# A helical minibinder against a *Mycobacterium avium* AMP-binding enzyme

The surface covered on this AMP-binding enzyme from *Mycobacterium avium* consisted of a short hydrophobic strand, neighboring proline-bearing loops and helical turns, and acidic side chains at the margins.

The target sequence was: YKRQGLEFVGRVDEQVKVRGYRIELGEVRAALLGVEGVEQAVVLAREDGVGERRLVGYVTGAADPVEIRARLGQRLPSFMVPSAVVVLDVLPLTVGGKVDVGALPAPVLGGCLLYTSD

The starting minibinder, 82 residues long, was: SLQKELEKEFERIFKRKPSPEEKRKLRNMAEFLSNNSYVFEKRMESNPDLSKKEYKKLLKKFEKKMEEKTKEFFEKIKKLNQ

Co-folded model of the target and the binder:
Amino acid sequence: YKRQGLEFVGRVDEQVKVRGYRIELGEVRAALLGVEGVEQAVVLAREDGVGERRLVGYVTGAADPVEIRARLGQRLPSFMVPSAVVVLDVLPLTVGGKVDVGALPAPVLGGCLLYTSD
Amino acid sequence: SLQKELEKEFERIFKRKPSPEEKRKLRNMAEFLSNNSYVFEKRMESNPDLSKKEYKKLLKKFEKKMEEKTKEFFEKIKKLNQ
Repeated sequence: YKRQGLEFVGRVDEQVKVRGYRIELGEVRAALLGVEGVEQAVVLAREDGVGERRLVGYVTGAADPVEIRARLGQRLPSFMVPSAVVVLDVLPLTVGGKVDVGALPAPVLGGCLLYTSD
Repeated sequence: SLQKELEKEFERIFKRKPSPEEKRKLRNMAEFLSNNSYVFEKRMESNPDLSKKEYKKLLKKFEKKMEEKTKEFFEKIKKLNQ
């Protein structure tokens, strides 16, 4: 049963290509949830002003985004550490109970706003 | 700017200017408040049947929660200065 489920999930995985790396978003999300004070997390790629994809983490809970990134740097390869971590009181949800990506604010990184890809 | 308002509040409470590290924490708090206001408005926009009276009730509740978060934030800084 697990083999059948893993094969199906593998074809519909949350992998993205970011700056030449193929990254499992689920691994980054799991690492975020492992940081003390983080209650919920979602990870996605957003484009910066020059068309480069960057990882952005959105978390809830009592956490400092600088401390979160530092903790992730201790657990993940540097290319998997989100470029920005946004702390929210609540994650916006769709009617179906999934995270509403369209309602997530764009972080400012290096003086540029990050955009979601189409 | 919300950063400037938080710096004014810091100066009122602590009777001094914030350090560079404290300014960073104030900026993170300003971003937290701004990002949550954005999320709140997006959630309200997604409910077209929401009456103006119901919107005002939800806004007041949201603002009260953000005030509580701001008070908790300054209490944490106050403890670090003791």

All structures and binding outcomes described here were computed, and none was measured in an experiment.

The binder's second helix laid Phe32, Asn35, Asn36, Tyr38 and Val39 across the target's Val86 to Asp89 segment and the nearby Pro92, Leu104 and Pro105. Its third helix brought Lys65, Met66 and Lys69 to target Asp89. Each mutant was made from, and compared with, the best design so far, called the parent. All mutations were in the binder.

## Asn28Lys + Phe32Met + Lys42Arg

In helix 2, Asn28 hydrogen-bonded to target Asp64 and touched Pro65, Phe32 covered target Val87, Leu88 and Asp89, and Lys42 met target Ala103. Here the mutations sharply lowered predicted binding. No reliable pose emerged. Losing the aromatic ring may have mattered, but its effect was not isolated.

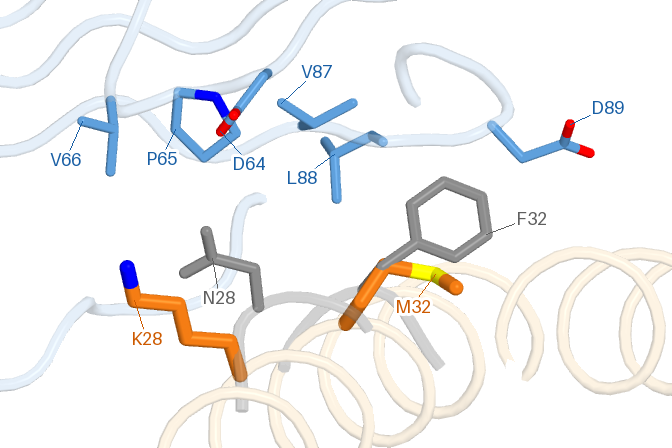
Phe32Met and Asn28Lys (old side chains gray, new ones orange) are shown with target Asp64 to Val66 and Val87 to Asp89 (blue). Throughout, dashed lines are the polar contacts of just the one model drawn; only those that persist from model to model count as bonds in the text.

## Lys65Arg

Lys65, in helix 3, lay against target Asp89 and formed a salt bridge with it. When modeled, arginine appeared to enhance binding, and this mutant became the parent. The same contacts persisted, so the gain may have reflected the guanidinium group's good geometric match to a carboxylate.

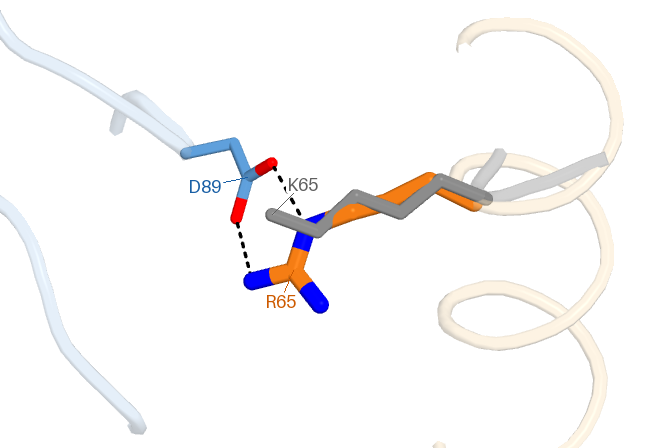
Lys65Arg is shown beside target Asp89.

## Phe40Ile + Arg43Met + Lys76Glu

Arg43 in helix 2 grazed target Val90, while Phe40 in that helix and Lys76 in helix 3 had no lasting target contact. Once these mutations were made, the binder was predicted to bind more loosely. Met43 settled against target Pro92, so the contacts did not explain the loss.

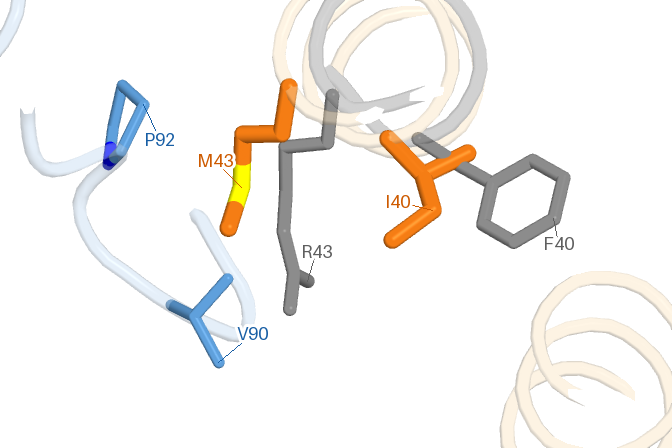
Arg43Met and Phe40Ile are shown with target Val90 and Pro92.

## Lys23Asn + Arg43Phe + Met66Ser

In helix 2, Lys23 had no regular target partner and Arg43 skimmed target Val90; Met66 in helix 3 rested on target Asp89. The mutant complex was predicted to be far weaker than the parent's. The binder could not be placed with confidence, leaving the cause unresolved.

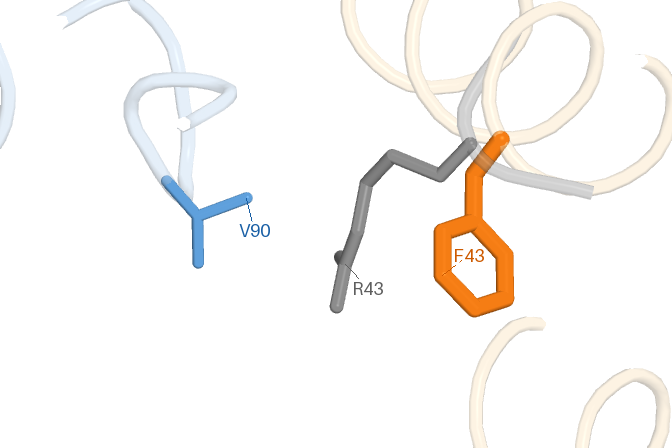
Arg43Phe is overlaid on the parent's pose near target Val90.

## Asn35Ala + Leu50Ile + Lys53Glu

Asn35 in helix 2 sat against target Val86 and Pro105, whereas loop residue Leu50 and Lys53 in helix 3 lay outside the interface. Here the mutations lowered computed binding. Ala35 only brushed the target strand and Pro105, and binder Val39 lost contact with that proline. Alanine may have been too small, although the other mutations could have contributed.

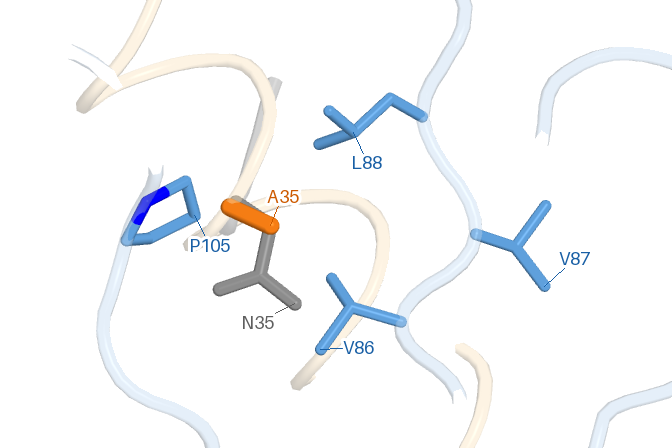
Asn35Ala is shown with target Val86, Val87, Leu88 and Pro105.

## Asn28Ala + Arg43Met + Ser46Lys

Along the parent's helix 2, Asn28 touched target Pro65, Arg43 grazed target Val90, and Ser46 had no stable partner. The modeled combination appeared to enhance binding and was carried forward. Ala28 kept the proline contact, Met43 lay on target Pro92, and Lys46 formed a salt bridge with target Asp100.

A nonpolar contact and a new charge pair plausibly extended the interface. Arg43Met had also appeared in an unfavorable combination, however, so it did not guarantee a gain.

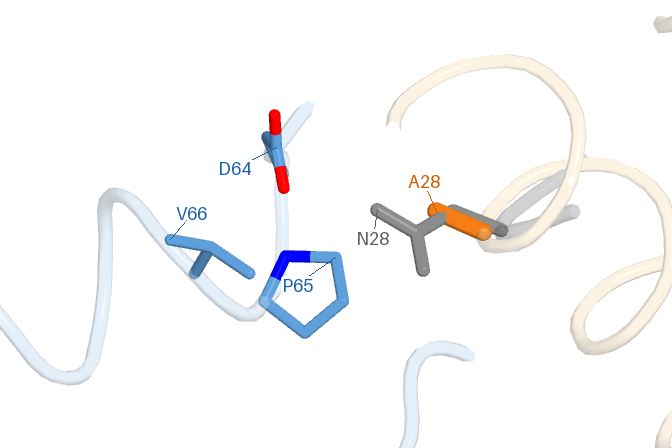
Asn28Ala is shown with target Asp64, Pro65 and Val66.

## Lys15Gly

Lys15 occupied a binder loop with no persistent target contact. With glycine in place, the binder was expected to bind about as before, and the parent was retained. Gly15 also stayed clear of the target, and the loop apparently tolerated its flexibility.

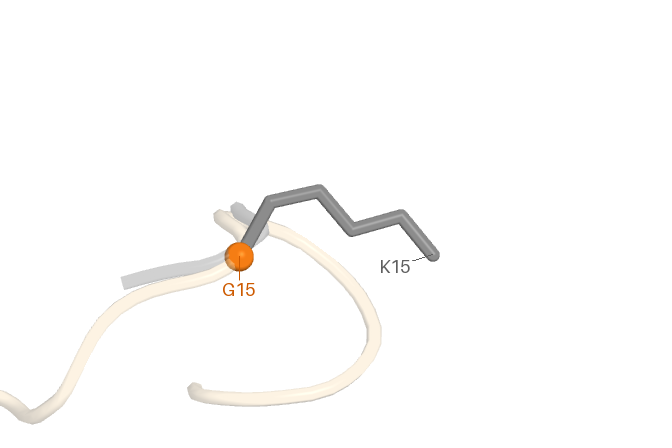
Lys15Gly is shown with no target residue close enough to draw.

## Ser37Asp + Glu41Asp + Lys69Arg

Ser37 and Glu41 in helix 2 did not steadily engage the target, while Lys69 in helix 3 paired with target Asp89. The mutant complex was computed to be about as tight as the parent's and was not kept. Arg69 preserved the salt bridge and added a hydrogen bond to the backbone of target Gly61, without evident net benefit.

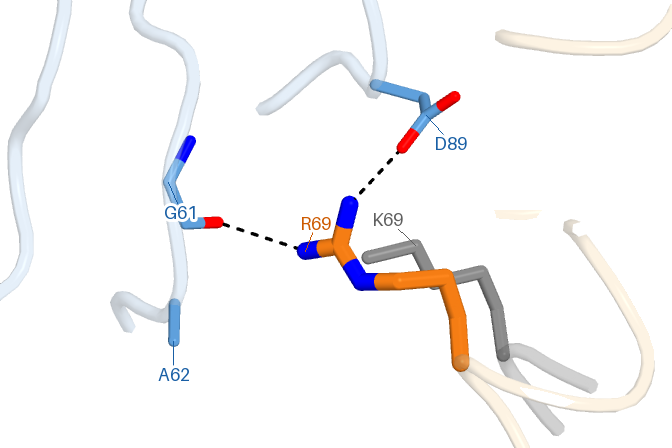
Lys69Arg is shown with target Gly61, Ala62 and Asp89.

## Asn35Phe

Asn35 lay against target Val86 and Pro105. Here phenylalanine greatly lowered predicted binding, and no dependable pose remained. Although this patch was hydrophobic, the ring probably needed more room than the closely seated helix allowed.

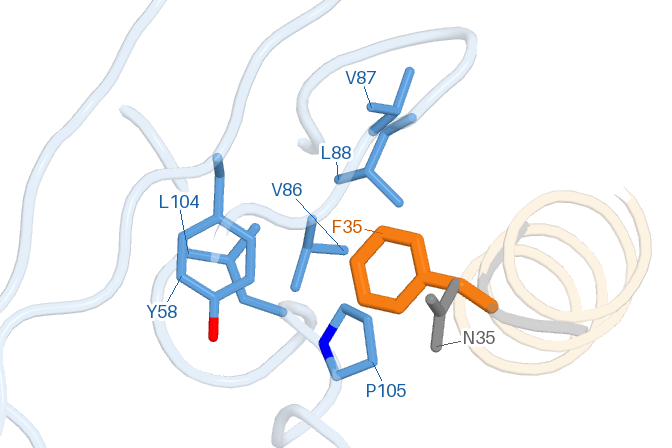
Asn35Phe is overlaid on the parent's pose among target Tyr58, Val86 to Leu88, Leu104 and Pro105.

## Asn47Ile

Asn47, in the loop after helix 2, had no lasting target partner. Modeling isoleucine there appeared to leave binding essentially unaffected, and the parent stood. Ile47 found no partner either, so its added hydrophobic surface presumably went unused.

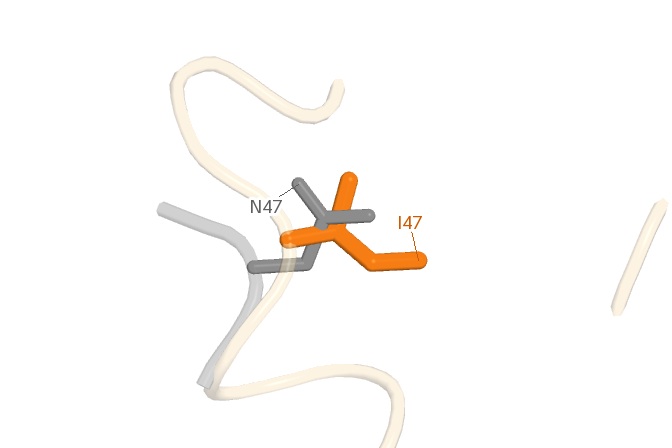
Asn47Ile is shown with no target residue in drawing range.

## Ser37Arg

Ser37 belonged to helix 2 but made no sustained target contact. Once arginine was introduced, the binder was predicted to bind much as before, and the mutation was dropped. Even this long side chain gained no stable contact, suggesting that the position contributed little to recognition.

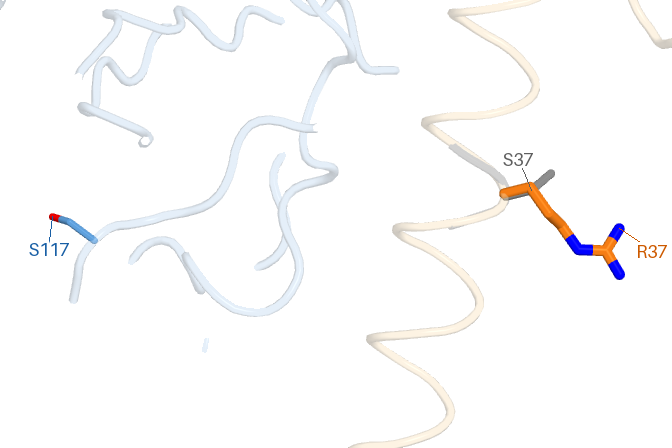
Ser37Arg is shown with target Ser117.

## Val39Ala

Val39 in helix 2 nestled among target Leu88, Pro92 and Pro105. The mutant's predicted complex was less tight than the parent's. Ala39 only skimmed target Ala103 and Pro105, and a new contact between binder Met43 and target Ala103 did not compensate. Valine's branched side chain probably filled a nonpolar hollow that alanine could not.

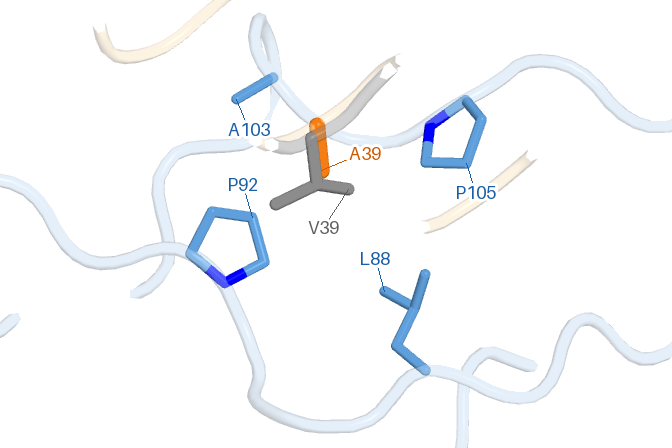
Val39Ala is shown with target Leu88, Pro92, Ala103 and Pro105.

## Asn35Gln

The parent's Asn35 touched both Val86 and Pro105 of the target. Here glutamine lowered computed binding by a large margin. Gln35 retained only the proline contact, and binder Lys25 lost a salt bridge with target Asp64. Since the amide was conserved, the extra length probably disturbed the seating of the helix.

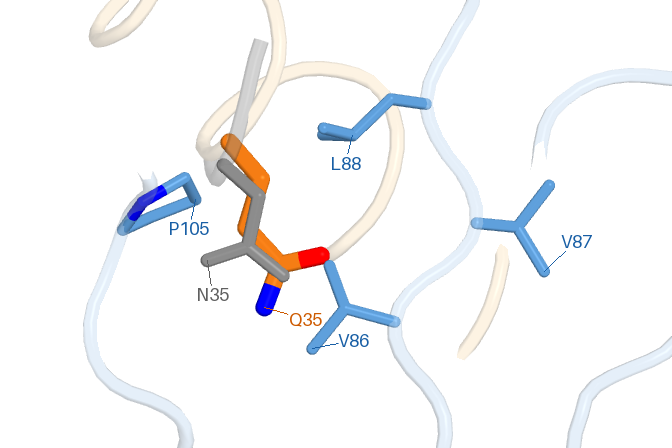
Asn35Gln is shown with target Val86 to Leu88 and Pro105.

## Asn36Gln

Asn36 in helix 2 lay against target Leu88 and Asp89 and hydrogen-bonded to the latter's backbone. The modeled glutamine appeared to impair binding. It bonded to the backbones of target Asp89 and Val90 but left Leu88. The longer side chain may have fitted poorly despite its added hydrogen bond.

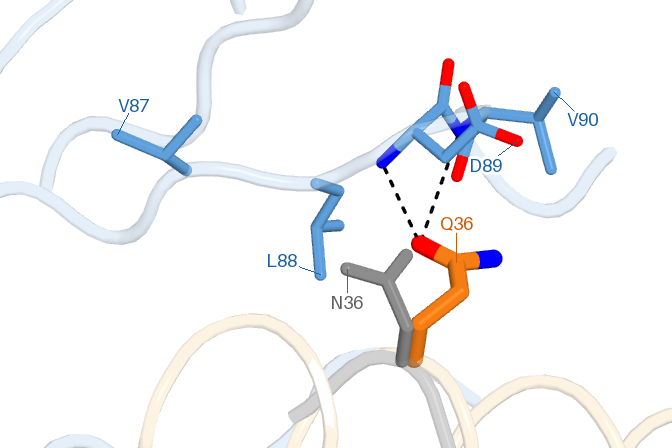
Asn36Gln is shown with target Val87 to Val90.

## Arg24Glu + Ser37Gln + Lys69Arg

Arg24 in helix 2 formed a salt bridge with target Asp64 and touched Val66. Binder Ser37 was unengaged, and Lys69 paired with target Asp89. With these mutations in place, the binder was expected to hold the target more loosely.

Neither Glu24 nor Gln37 made a lasting contact, while Arg69 kept its salt bridge. Charge reversal near target Asp64 was the likeliest cause, since changes at binder positions 37 and 69 had been tolerated earlier, but it was not tested alone.

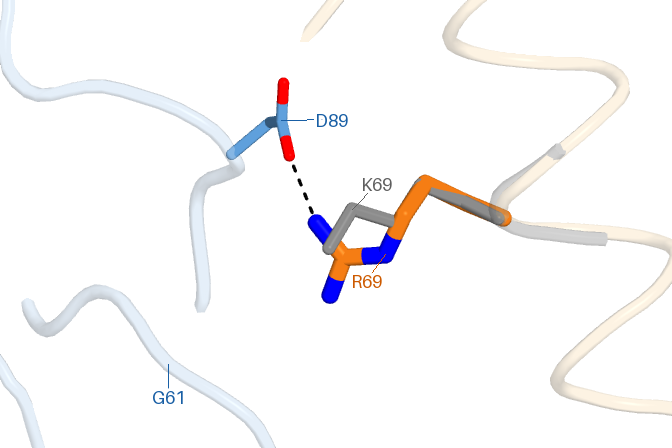
Lys69Arg is shown with target Gly61 and Asp89.

## Met29His + Asn36Ser + Leu59Lys

Met29 in helix 2 and Leu59 in helix 3 lacked regular target contacts. Asn36 touched target Leu88 and Asp89 and bonded to the Asp89 backbone. The mutant complex was predicted to be tighter than the parent's, and all three mutations were carried forward.

Ser36 kept only the hydrogen bond, His29 and Lys59 remained unengaged, and binder Lys69 lost its salt bridge with target Asp89. These contacts did not explain the gain. Serine may have let the helix sit more comfortably, or the other mutations may have acted through the binder's fold.

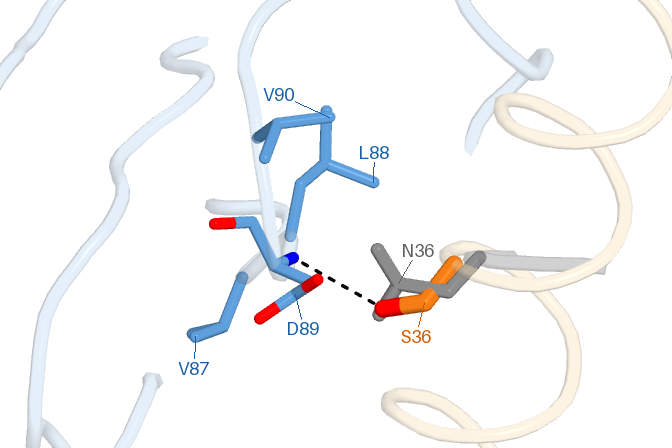
Asn36Ser is shown with target Val87 to Val90.

## Ala28Met + Phe32Tyr + Met66Asn

Binder Ala28 met target Pro65, Phe32 covered target Val87 to Asp89, and Met66 rested on target Asp89. Here the mutations steeply lowered predicted binding. The binder shifted to a different pose, in which none of the new side chains held a steady contact. Added bulk on helix 2 or loss of the methionine contact could have dislodged it.

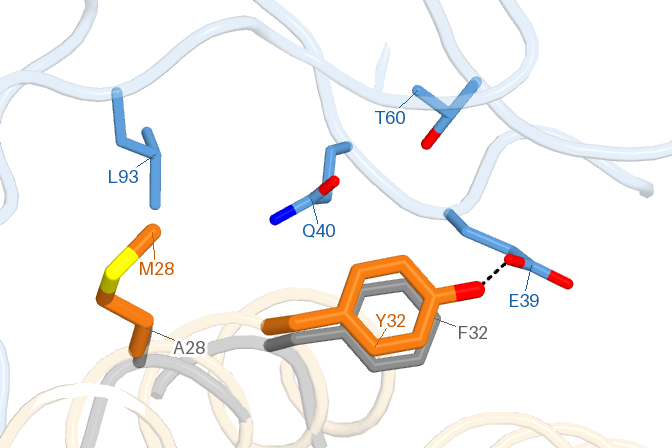
Phe32Tyr and Ala28Met are shown with target Glu39, Gln40, Thr60 and Leu93, with the parent overlaid on the new pose.

## Glu31Gln

Glu31 in helix 2 had no consistent target partner. In the model, its neutral counterpart appeared to leave binding about unchanged, and the parent was kept. Gln31 was equally unengaged, suggesting that the charge was dispensable.

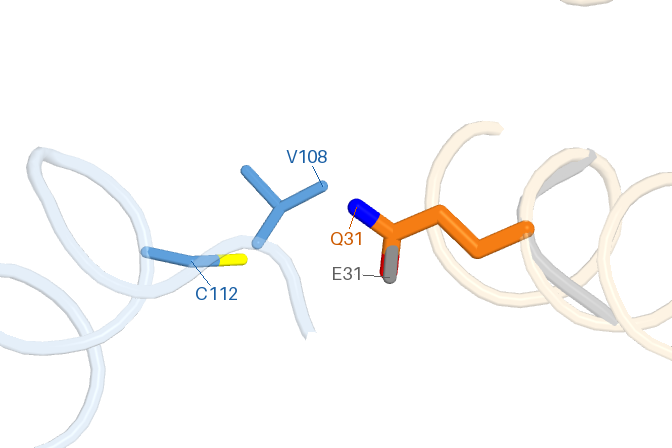
Glu31Gln is shown with target Val108 and Cys112.

## Glu31Gln + Phe32Asp + Lys42Met

On helix 2, Glu31 lacked a target partner, Phe32 lay over target Val87 to Asp89, and Lys42 touched target Ala103. Once mutated, the binder was predicted to bind far more loosely, with no trustworthy pose. Glu31Gln alone had been neutral, which pointed toward the other mutations. Aspartate would have put a negative charge against nonpolar residues and target Asp89, although Lys42Met could not be excluded.

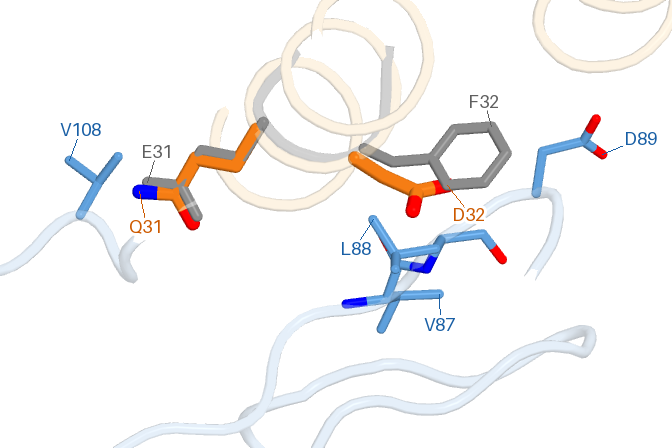
Phe32Asp and Glu31Gln are overlaid on the parent's pose near target Val87 to Asp89 and Val108.

## The resulting design

The best design carried Asn28Ala + Met29His + Asn36Ser + Arg43Met + Ser46Lys + Leu59Lys + Lys65Arg. It was predicted to bind far better than the starting minibinder, with a confidently modeled interface.

Its sequence was: SLQKELEKEFERIFKRKPSPEEKRKLRAHAEFLSNSSYVFEKMMEKNPDLSKKEYKKLKKKFEKRMEEKTKEFFEKIKKLNQ

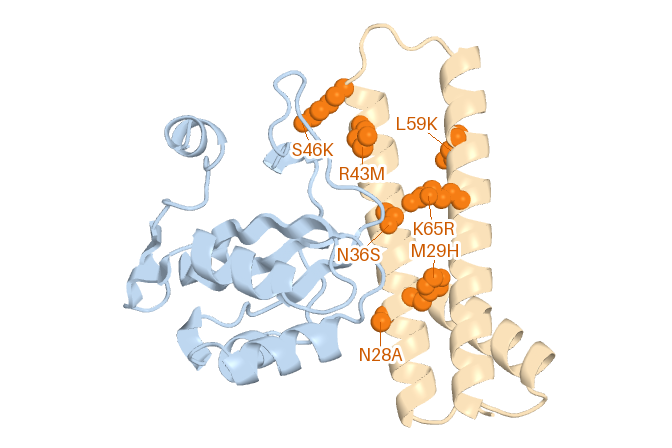
The final complex is shown with the target pale blue, the binder pale orange and the side chains that differ from the start as orange spheres.

## What the predictions favored

The predictions favored a helix with a closely fitted, largely nonpolar center. Binder Phe32 covered the target strand, Tyr38 lay on target Leu104 and Pro105, and Val39 and Met43 flanked target Pro92. Position 39 did better with valine than with alanine. Every mutant lacking Phe32 fared far worse, though each carried other mutations, and Tyr38 was never varied.

Compact polar residues suited the positions nearest the strand. Binder position 35 favored asparagine, and position 36 accepted asparagine or serine as a hydrogen-bond partner for the target Asp89 backbone. At the margins, the favored design met acids with bases: binder Arg24 and Lys25 at target Asp64, Lys25 also at target Glu67, Lys46 at target Asp100, and Arg65, preferred over lysine, at target Asp89.

The predictions argued against enlarging binder positions 35 and 36, shrinking position 39 and, less certainly, replacing Phe32 or making position 24 acidic. Single mutations outside the interface brought no predicted gain.